The target is a DUF1573 domain-containing protein from Bacteroides: MNDMNLNGPLLYSIFLWLFVSVTSCSHRTSQNQENNVFTAQVTFNDSIHDFGTFSSDNPTQKYIFFFMNRSNVPAVILNVTPSCRCISTEYTREVVLPGKSGKVEVTFDGTKSAVGYFDKSVQIRMNSPHTYTLNIKGHME

The starting binder is a 76-residue helical minibinder: DEVEELMEEAKEIIKEVFLEMGYTEEEFDEYWEEFMKRYGDEFEKRLKKAYDEEDQVELARILGRMYKALQEIANQ

Structure prediction before any mutation:
Amino acid sequence: MNDMNLNGPLLYSIFLWLFVSVTSCSHRTSQNQENNVFTAQVTFNDSIHDFGTFSSDNPTQKYIFFFMNRSNVPAVILNVTPSCRCISTEYTREVVLPGKSGKVEVTFDGTKSAVGYFDKSVQIRMNSPHTYTLNIKGHME
Amino acid sequence: DEVEELMEEAKEIIKEVFLEMGYTEEEFDEYWEEFMKRYGDEFEKRLKKAYDEEDQVELARILGRMYKALQEIANQ
Repeated sequence: MNDMNLNGPLLYSIFLWLFVSVTSCSHRTSQNQENNVFTAQVTFNDSIHDFGTFSSDNPTQKYIFFFMNRSNVPAVILNVTPSCRCISTEYTREVVLPGKSGKVEVTFDGTKSAVGYFDKSVQIRMNSPHTYTLNIKGHME
Repeated sequence: DEVEELMEEAKEIIKEVFLEMGYTEEEFDEYWEEFMKRYGDEFEKRLKKAYDEEDQVELARILGRMYKALQEIANQ
């Protein structure tokens, strides 16, 4: 009797509401961005890389940034914009499935930069509400 | 209409990227008009097919292709 009266209508309503609302489209809660079939979310393993000190006799430096698709929507890189002509990029062109990883390889070309300290960025735009920023730094001498 | 809604959602995502890159809304609207004239029917069919089949991977691929087409229009 108490289980039916106390738990039946209340738990059933809350339970049904949670299952219908959460399991239908909003299981991730309203804290996620949207029920948008296009919006993904990724996490970069690191976003800053320091090449340290290196010689202008060996001016080309490369690093690979990895990311994981932390959402249940496939991710795609739409645009990659370096802050300097001294930076080139290669990146995962294919769609990155939920739970899978992609990469952004960054190449610093020291022949296109002055010797000394540098601190440069790369902006990554995806099917996501946020632009991701990667940073490379170092000291070419 | 579900295709119209899909197209609008894709437009808004791409528009935000263009605005962050420094394009004005008026510039983006011009490129979007040209895009729709050139490719609108093709992309609407592909979006509807991918949506009806619940093919999330294809939806993401279509979005990427729409962005590239718009970027090419903007650079012309």

At the site, target loop residue F38 lies among binder E9, A10, I13, L47, L59 and L63, drawn from three helices. On the target's strands, R125 forms a salt bridge with binder E20, while L78 and N79 meet binder Y67. The binder's third helix also rests against target loop residues P74 and V95. All structures and binding outcomes here come from computation, not measurement. Each mutant is compared with the parent sequence it is made from, the best design so far.

What happens with L63H, in the third helix? The mutant ranks far lower. Binder L63 lies against target F38 and N127, and with histidine there the binder cannot be placed reliably. A polar ring probably suits this hydrophobic spot poorly.

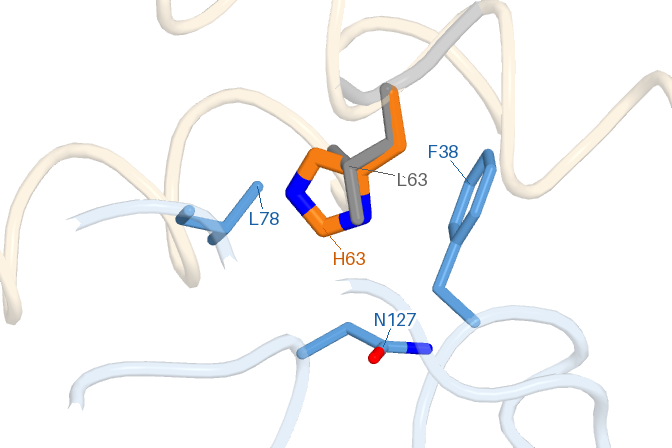
L63H laid onto the parent's pose, with the old side chain gray, the new one orange and target F38, L78 and N127 blue. Each close-up shows one of several predicted models, with close polar atoms joined by dashes; some don't hold up in repeat predictions, and the text doesn't count them.

How does M21L, in the first helix, fare? It is predicted to strengthen binding and joins the parent sequence. Leucine keeps methionine's contact with target N79 and adds R125, although binder L47 loses touch with target F38. The branched side chain may fit these strands more snugly.

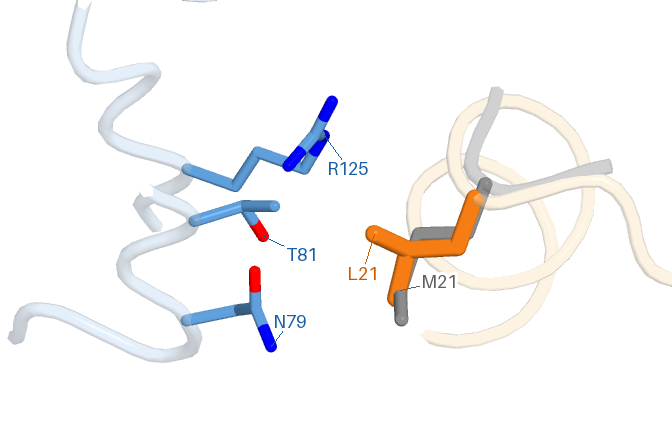
M21L beside target N79, T81 and R125.

Does it matter if R61K exchanges one positive side chain for another? The ranking hardly moves, so arginine stays. Lysine only grazes target V95, which arginine lay against, while binder E9 gains contact with target N36 and binder L47 returns to target F38. These changes may offset each other.

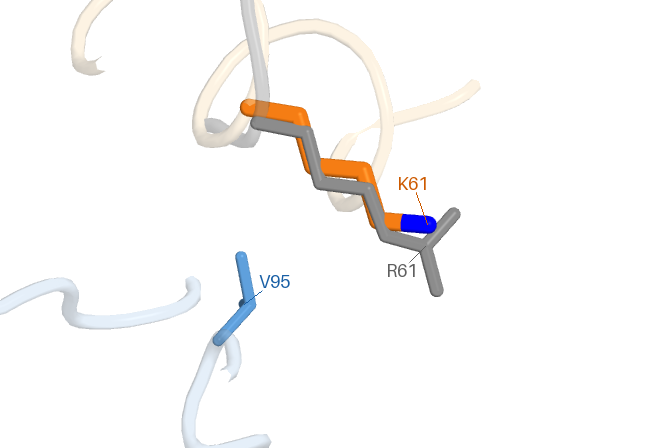
R61K with target V95.

What if E20L puts a hydrophobic residue in place of an acid? The modelled interaction gets much weaker, with no dependable placement. Binder E20 pairs with target R125 and hydrogen-bonds to target T131. Leucine can do neither, which likely explains the drop.

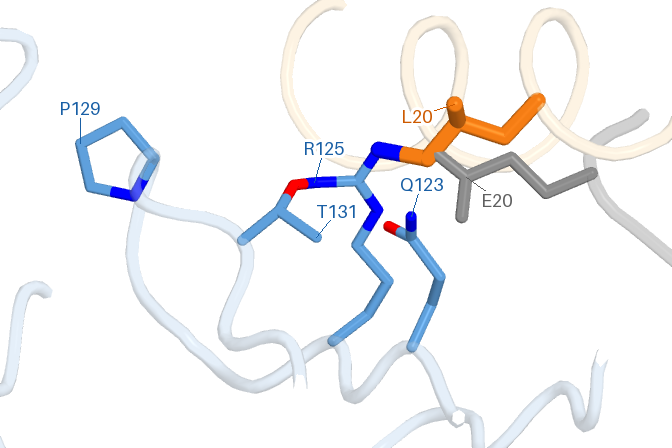
E20L among target Q123, R125, P129 and T131.

What about E20T/Y67M? The pair is computed to be strongly unfavorable, and the binder's position becomes uncertain. Threonine lacks the charge to pair with target R125, and methionine removes the ring against target L78 and N79, along with tyrosine's hydrogen bond to N79. Either loss could be responsible.

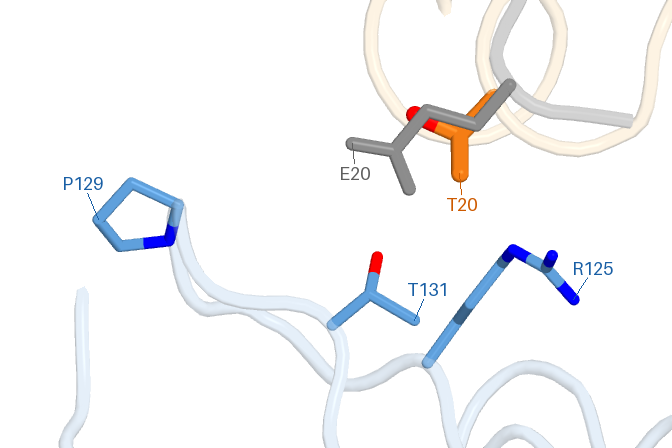
E20T overlaid on the parent's pose, near target R125, P129 and T131.

And if E20D shortens the acid? This mutant ranks higher and becomes the parent sequence. Aspartate keeps the salt bridge to target R125 and the hydrogen bond to target T131, while binder L6 and L47 gain contact with target F38. A shorter link may let the helices settle closer.

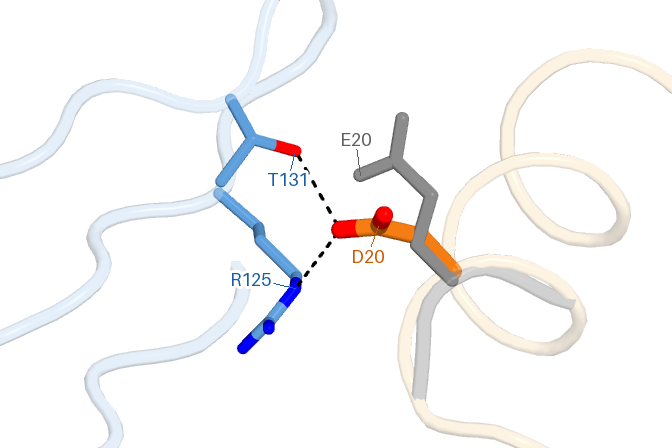
E20D with target R125 and T131, the old binder laid onto the new pose.

How does A60F/L63A, which moves bulk along the third helix, turn out? It is predicted to weaken binding greatly, and no convincing complex emerges. Phenylalanine may crowd the place where binder A60 meets target V95, while alanine at 63 probably falls short of target F38 and N127. The two effects cannot be separated.

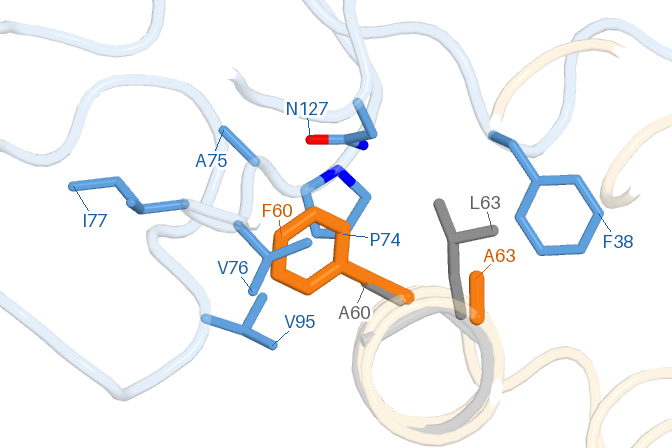
A60F/L63A on the parent's pose, with target residues including F38, P74, V76, V95 and N127.

What comes of replacing two first-helix acids through E9Q/E16K? The modelled interaction gets stronger, and both substitutions are kept. Binder Q9 retains contact with target F38 and adds hydrogen bonds involving the backbone at target N36 and V37. Binder K16 reaches target P129, where glutamate had no lasting partner. The binder also shifts, gaining a hydrogen bond from its E12 to target N36 and losing the contact between its L6 and target F38. A better fit to the loops seems likely, but neither substitution can take sole credit.

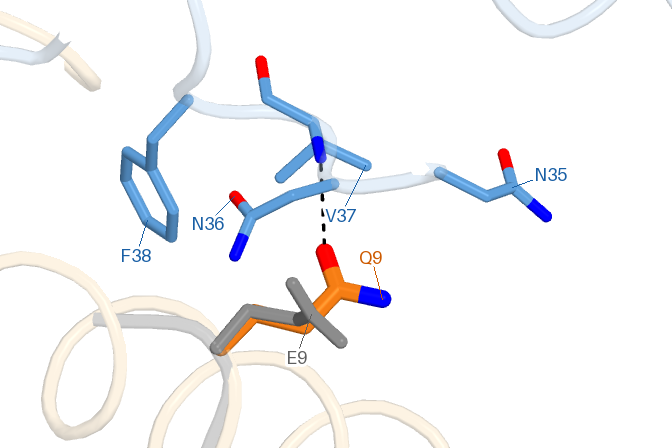
E9Q beside target N35, N36, V37 and F38, the old binder laid onto the new pose.

What does an aromatic ring bring in L63F? The mutant ranks lower. Phenylalanine keeps target F38 and N127 and adds L78, but binder D20, L21 and V57 lose packing against target R125, N79 and V95, respectively. The extra bulk may unsettle the rest of the interface.

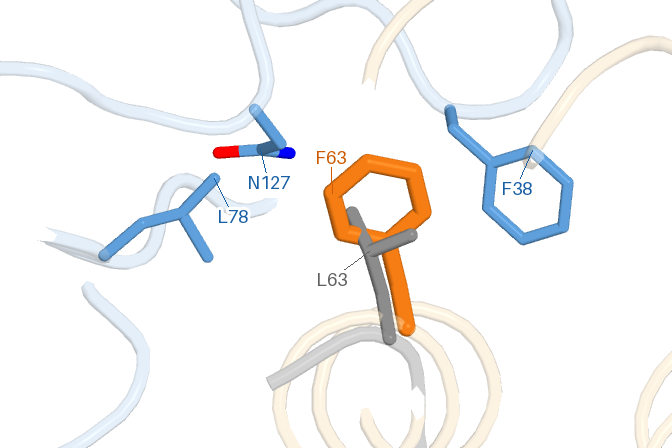
L63F with target F38, L78 and N127.

How does Q9H compare? It is computed to be unfavorable. Histidine preserves glutamine's hydrogen bonds and even adds packing against target V37, so the contacts do not explain the result.

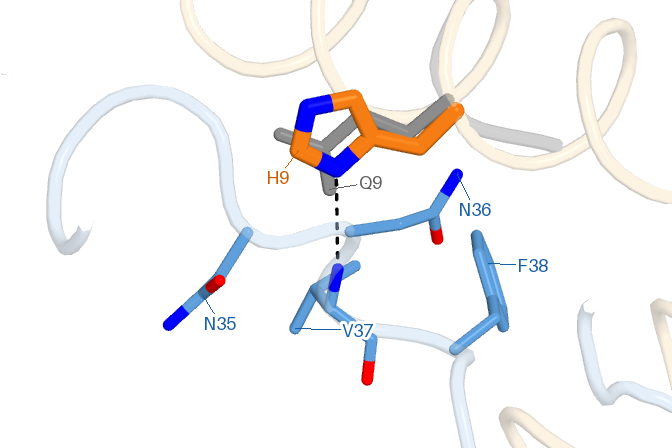
Q9H beside target N35, N36, V37 and F38.

What follows from L6Y, early in the first helix? Binding is predicted to weaken sharply. Leucine only brushes target V37 and F38. Tyrosine settles against V37, but binder E12 loses its hydrogen bond to target N36 and binder L47 leaves target F38. The larger ring may displace this loop.

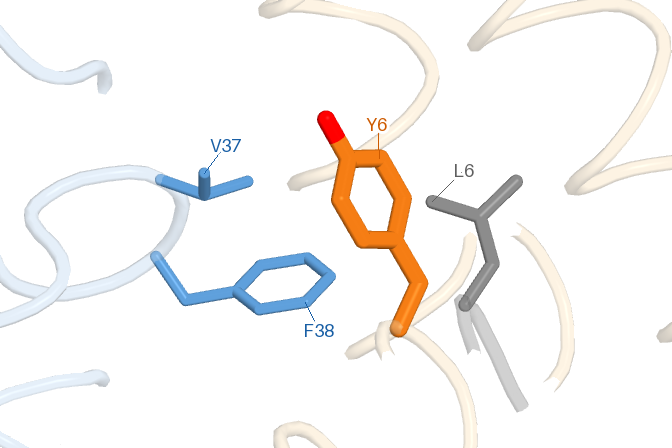
L6Y with target V37 and F38.

What if E54M/D55F makes a binder loop more hydrophobic? This mutant ranks far lower, with no trustworthy bound arrangement. Neither acid has a steady target partner, so direct contacts offer no explanation. The substitutions might disturb the turn into the third helix.

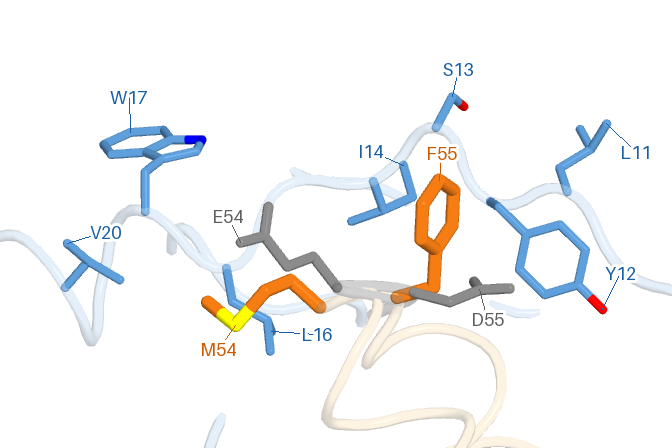
E54M/D55F overlaid on the parent's pose, with target residues including L11, Y12, L16 and W17.

What is the effect of R65Y, in the third helix? The modelled interaction gets weaker. Neither side chain engages the target consistently. Binder D20 loses its packing against target R125, but how the substitution would cause that is unclear.

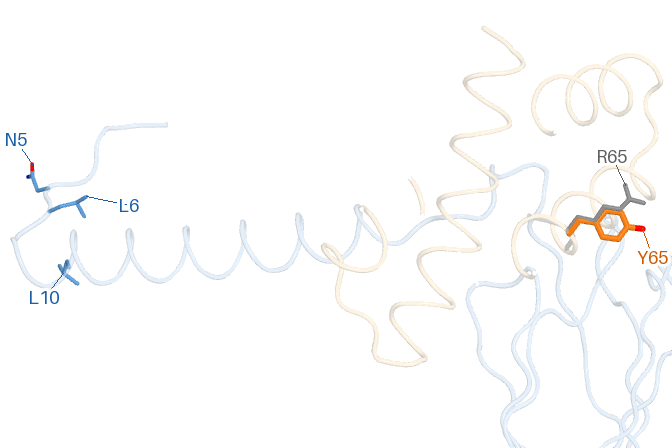
R65Y with target N5, L6 and L10.

Where does trimming a side chain with R61S lead? The substitution is computed to be unfavorable. Both arginine and serine now only skim target V95, leaving the contacts uninformative. Since lysine is tolerated here, length or positive charge may matter.

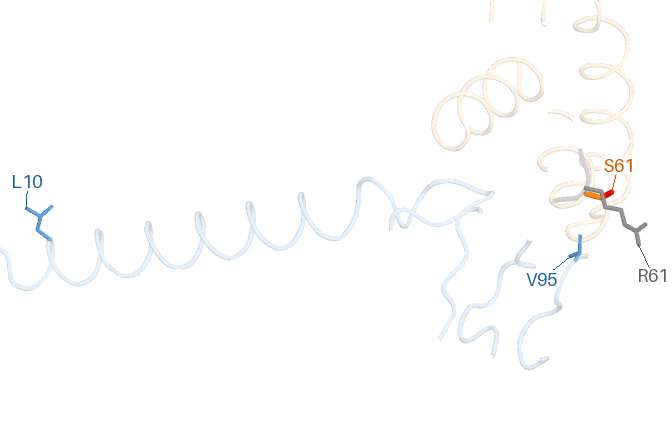
R61S with target L10 and V95.

How about A60P? The mutant ranks much lower. Proline keeps alanine's contact with target V95 and adds target P74, which binder Q56 no longer lies against. Lacking a backbone amide hydrogen, proline probably distorts the third helix.

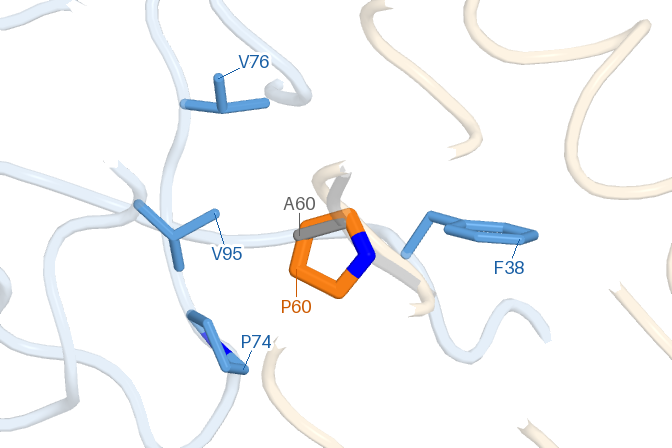
A60P among target F38, P74, V76 and V95.

What happens when I13V/A60G shrinks two residues? The pair is predicted to strengthen binding and enters the parent sequence. Binder V13 touches target F38 and N127, where isoleucine touched N36 and N127, and binder G60 all but lets go of target V95. The binder shifts, bringing its L6, Y51 and Q56 against target F38, V37 and P98, respectively, while giving up other contacts, including that of its L59 with target F38. Smaller residues may permit this reseating, though their separate contributions are unknown.

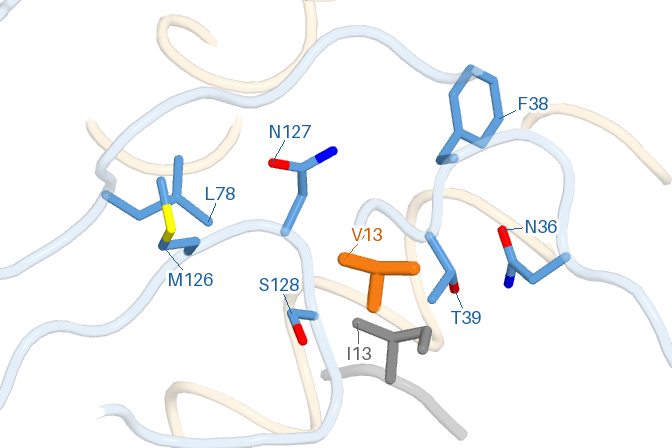
I13V with target residues including N36, F38, L78 and N127.

How does L6F/D20S, both in the first helix, fare? The modelled interaction gets far weaker, and the binder finds no reliable position. Serine cannot keep the salt bridge to target R125, and phenylalanine adds bulk beside target F38. Both echo earlier losses at these positions, so either may contribute.

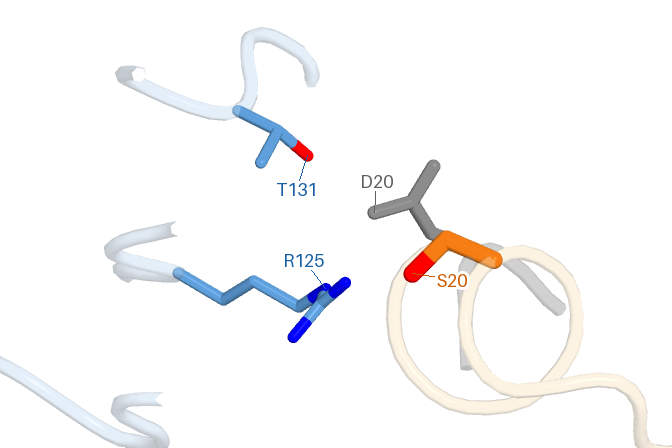
D20S laid onto the parent's pose, with target R125 and T131.

What does a smaller polar residue do in Q9S? The ranking is essentially unchanged, and glutamine stays. Serine keeps the backbone hydrogen bond to target N36 and the contact with target F38, but loses the bond to target V37, which therefore seems dispensable. A new contact between binder V13 and target N36 may compensate.

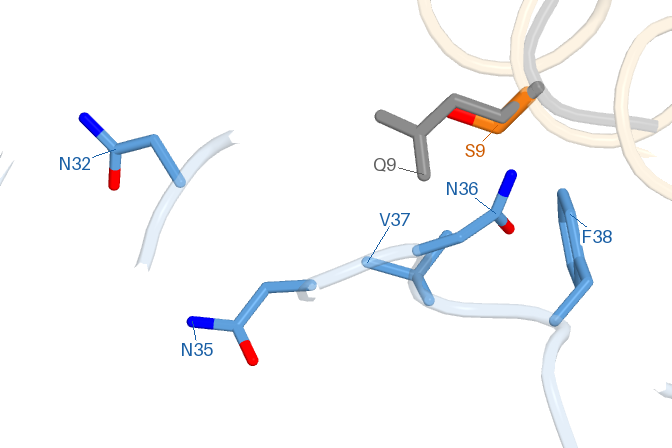
Q9S beside target N32, N35, N36, V37 and F38.

And what of two tyrosines, Q9Y/Q56Y? Together they are computed to be highly unfavorable. Binder Y9 stays against target N36 and F38 but loses the hydrogen bond to target V37. Binder Y56 keeps target P74 but loses target P98 and the hydrogen bond to the backbone of target N72. Since serine does without the V37 bond, bulk at 9 or the losses at 56 are likelier causes.

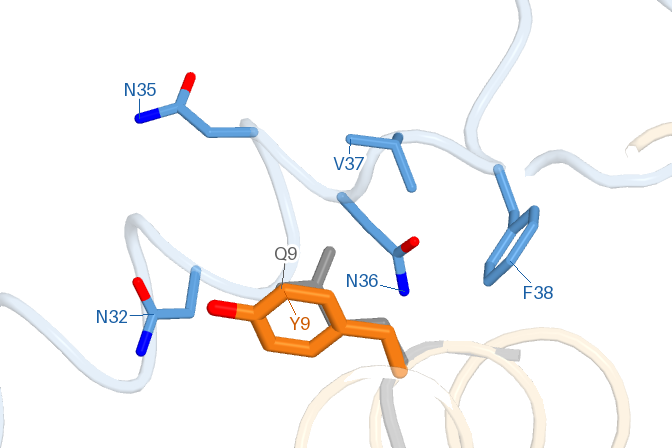
Q9Y beside target N32, N35, N36, V37 and F38.

The best design overall carries E9Q/I13V/E16K/E20D/M21L/A60G, ranks far higher than the start and has a confidently predicted interface: DEVEELMEQAKEVIKKVFLDLGYTEEEFDEYWEEFMKRYGDEFEKRLKKAYDEEDQVELGRILGRMYKALQEIANQ

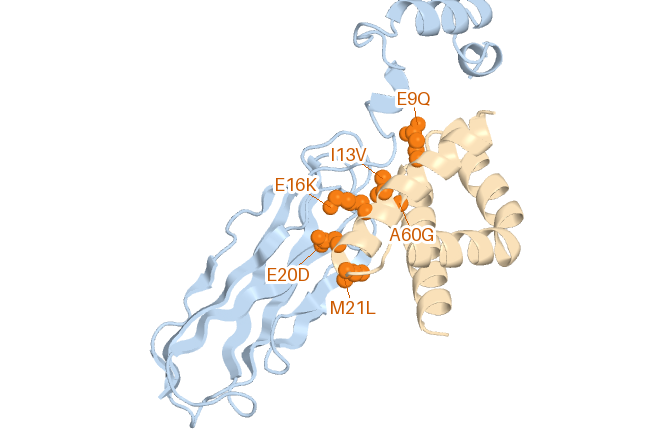
The final complex, with the target pale blue, the binder pale orange and side chains that differ from the start as orange spheres.

The predictions favor a binder that surrounds target F38 with modestly sized aliphatic side chains, here L6, A10, V13, L47 and L63. They also favor an acid at binder position 20 facing target R125 and T131, with aspartate ahead of glutamate. Nearby, binder L21 and Y67 cover the strand surface around target N79.

Toward the edges, the favored binder has glutamine or serine at 9 for target N36, and keeps Q56 against target N72, P74 and P98. Binder K16, beside target P129, and the small V13 and G60 belong to the same picture, though each is supported only as part of a pair.

The predictions argue against removing the binder's charge at 20, placing aromatic rings at 6, 9 or 63, or putting proline at 60. They also favor leaving binder positions 54, 55, 61 and 65 charged, despite little direct contact. An added contact alone is a poor guide, since several mutants gain one and still rank lower.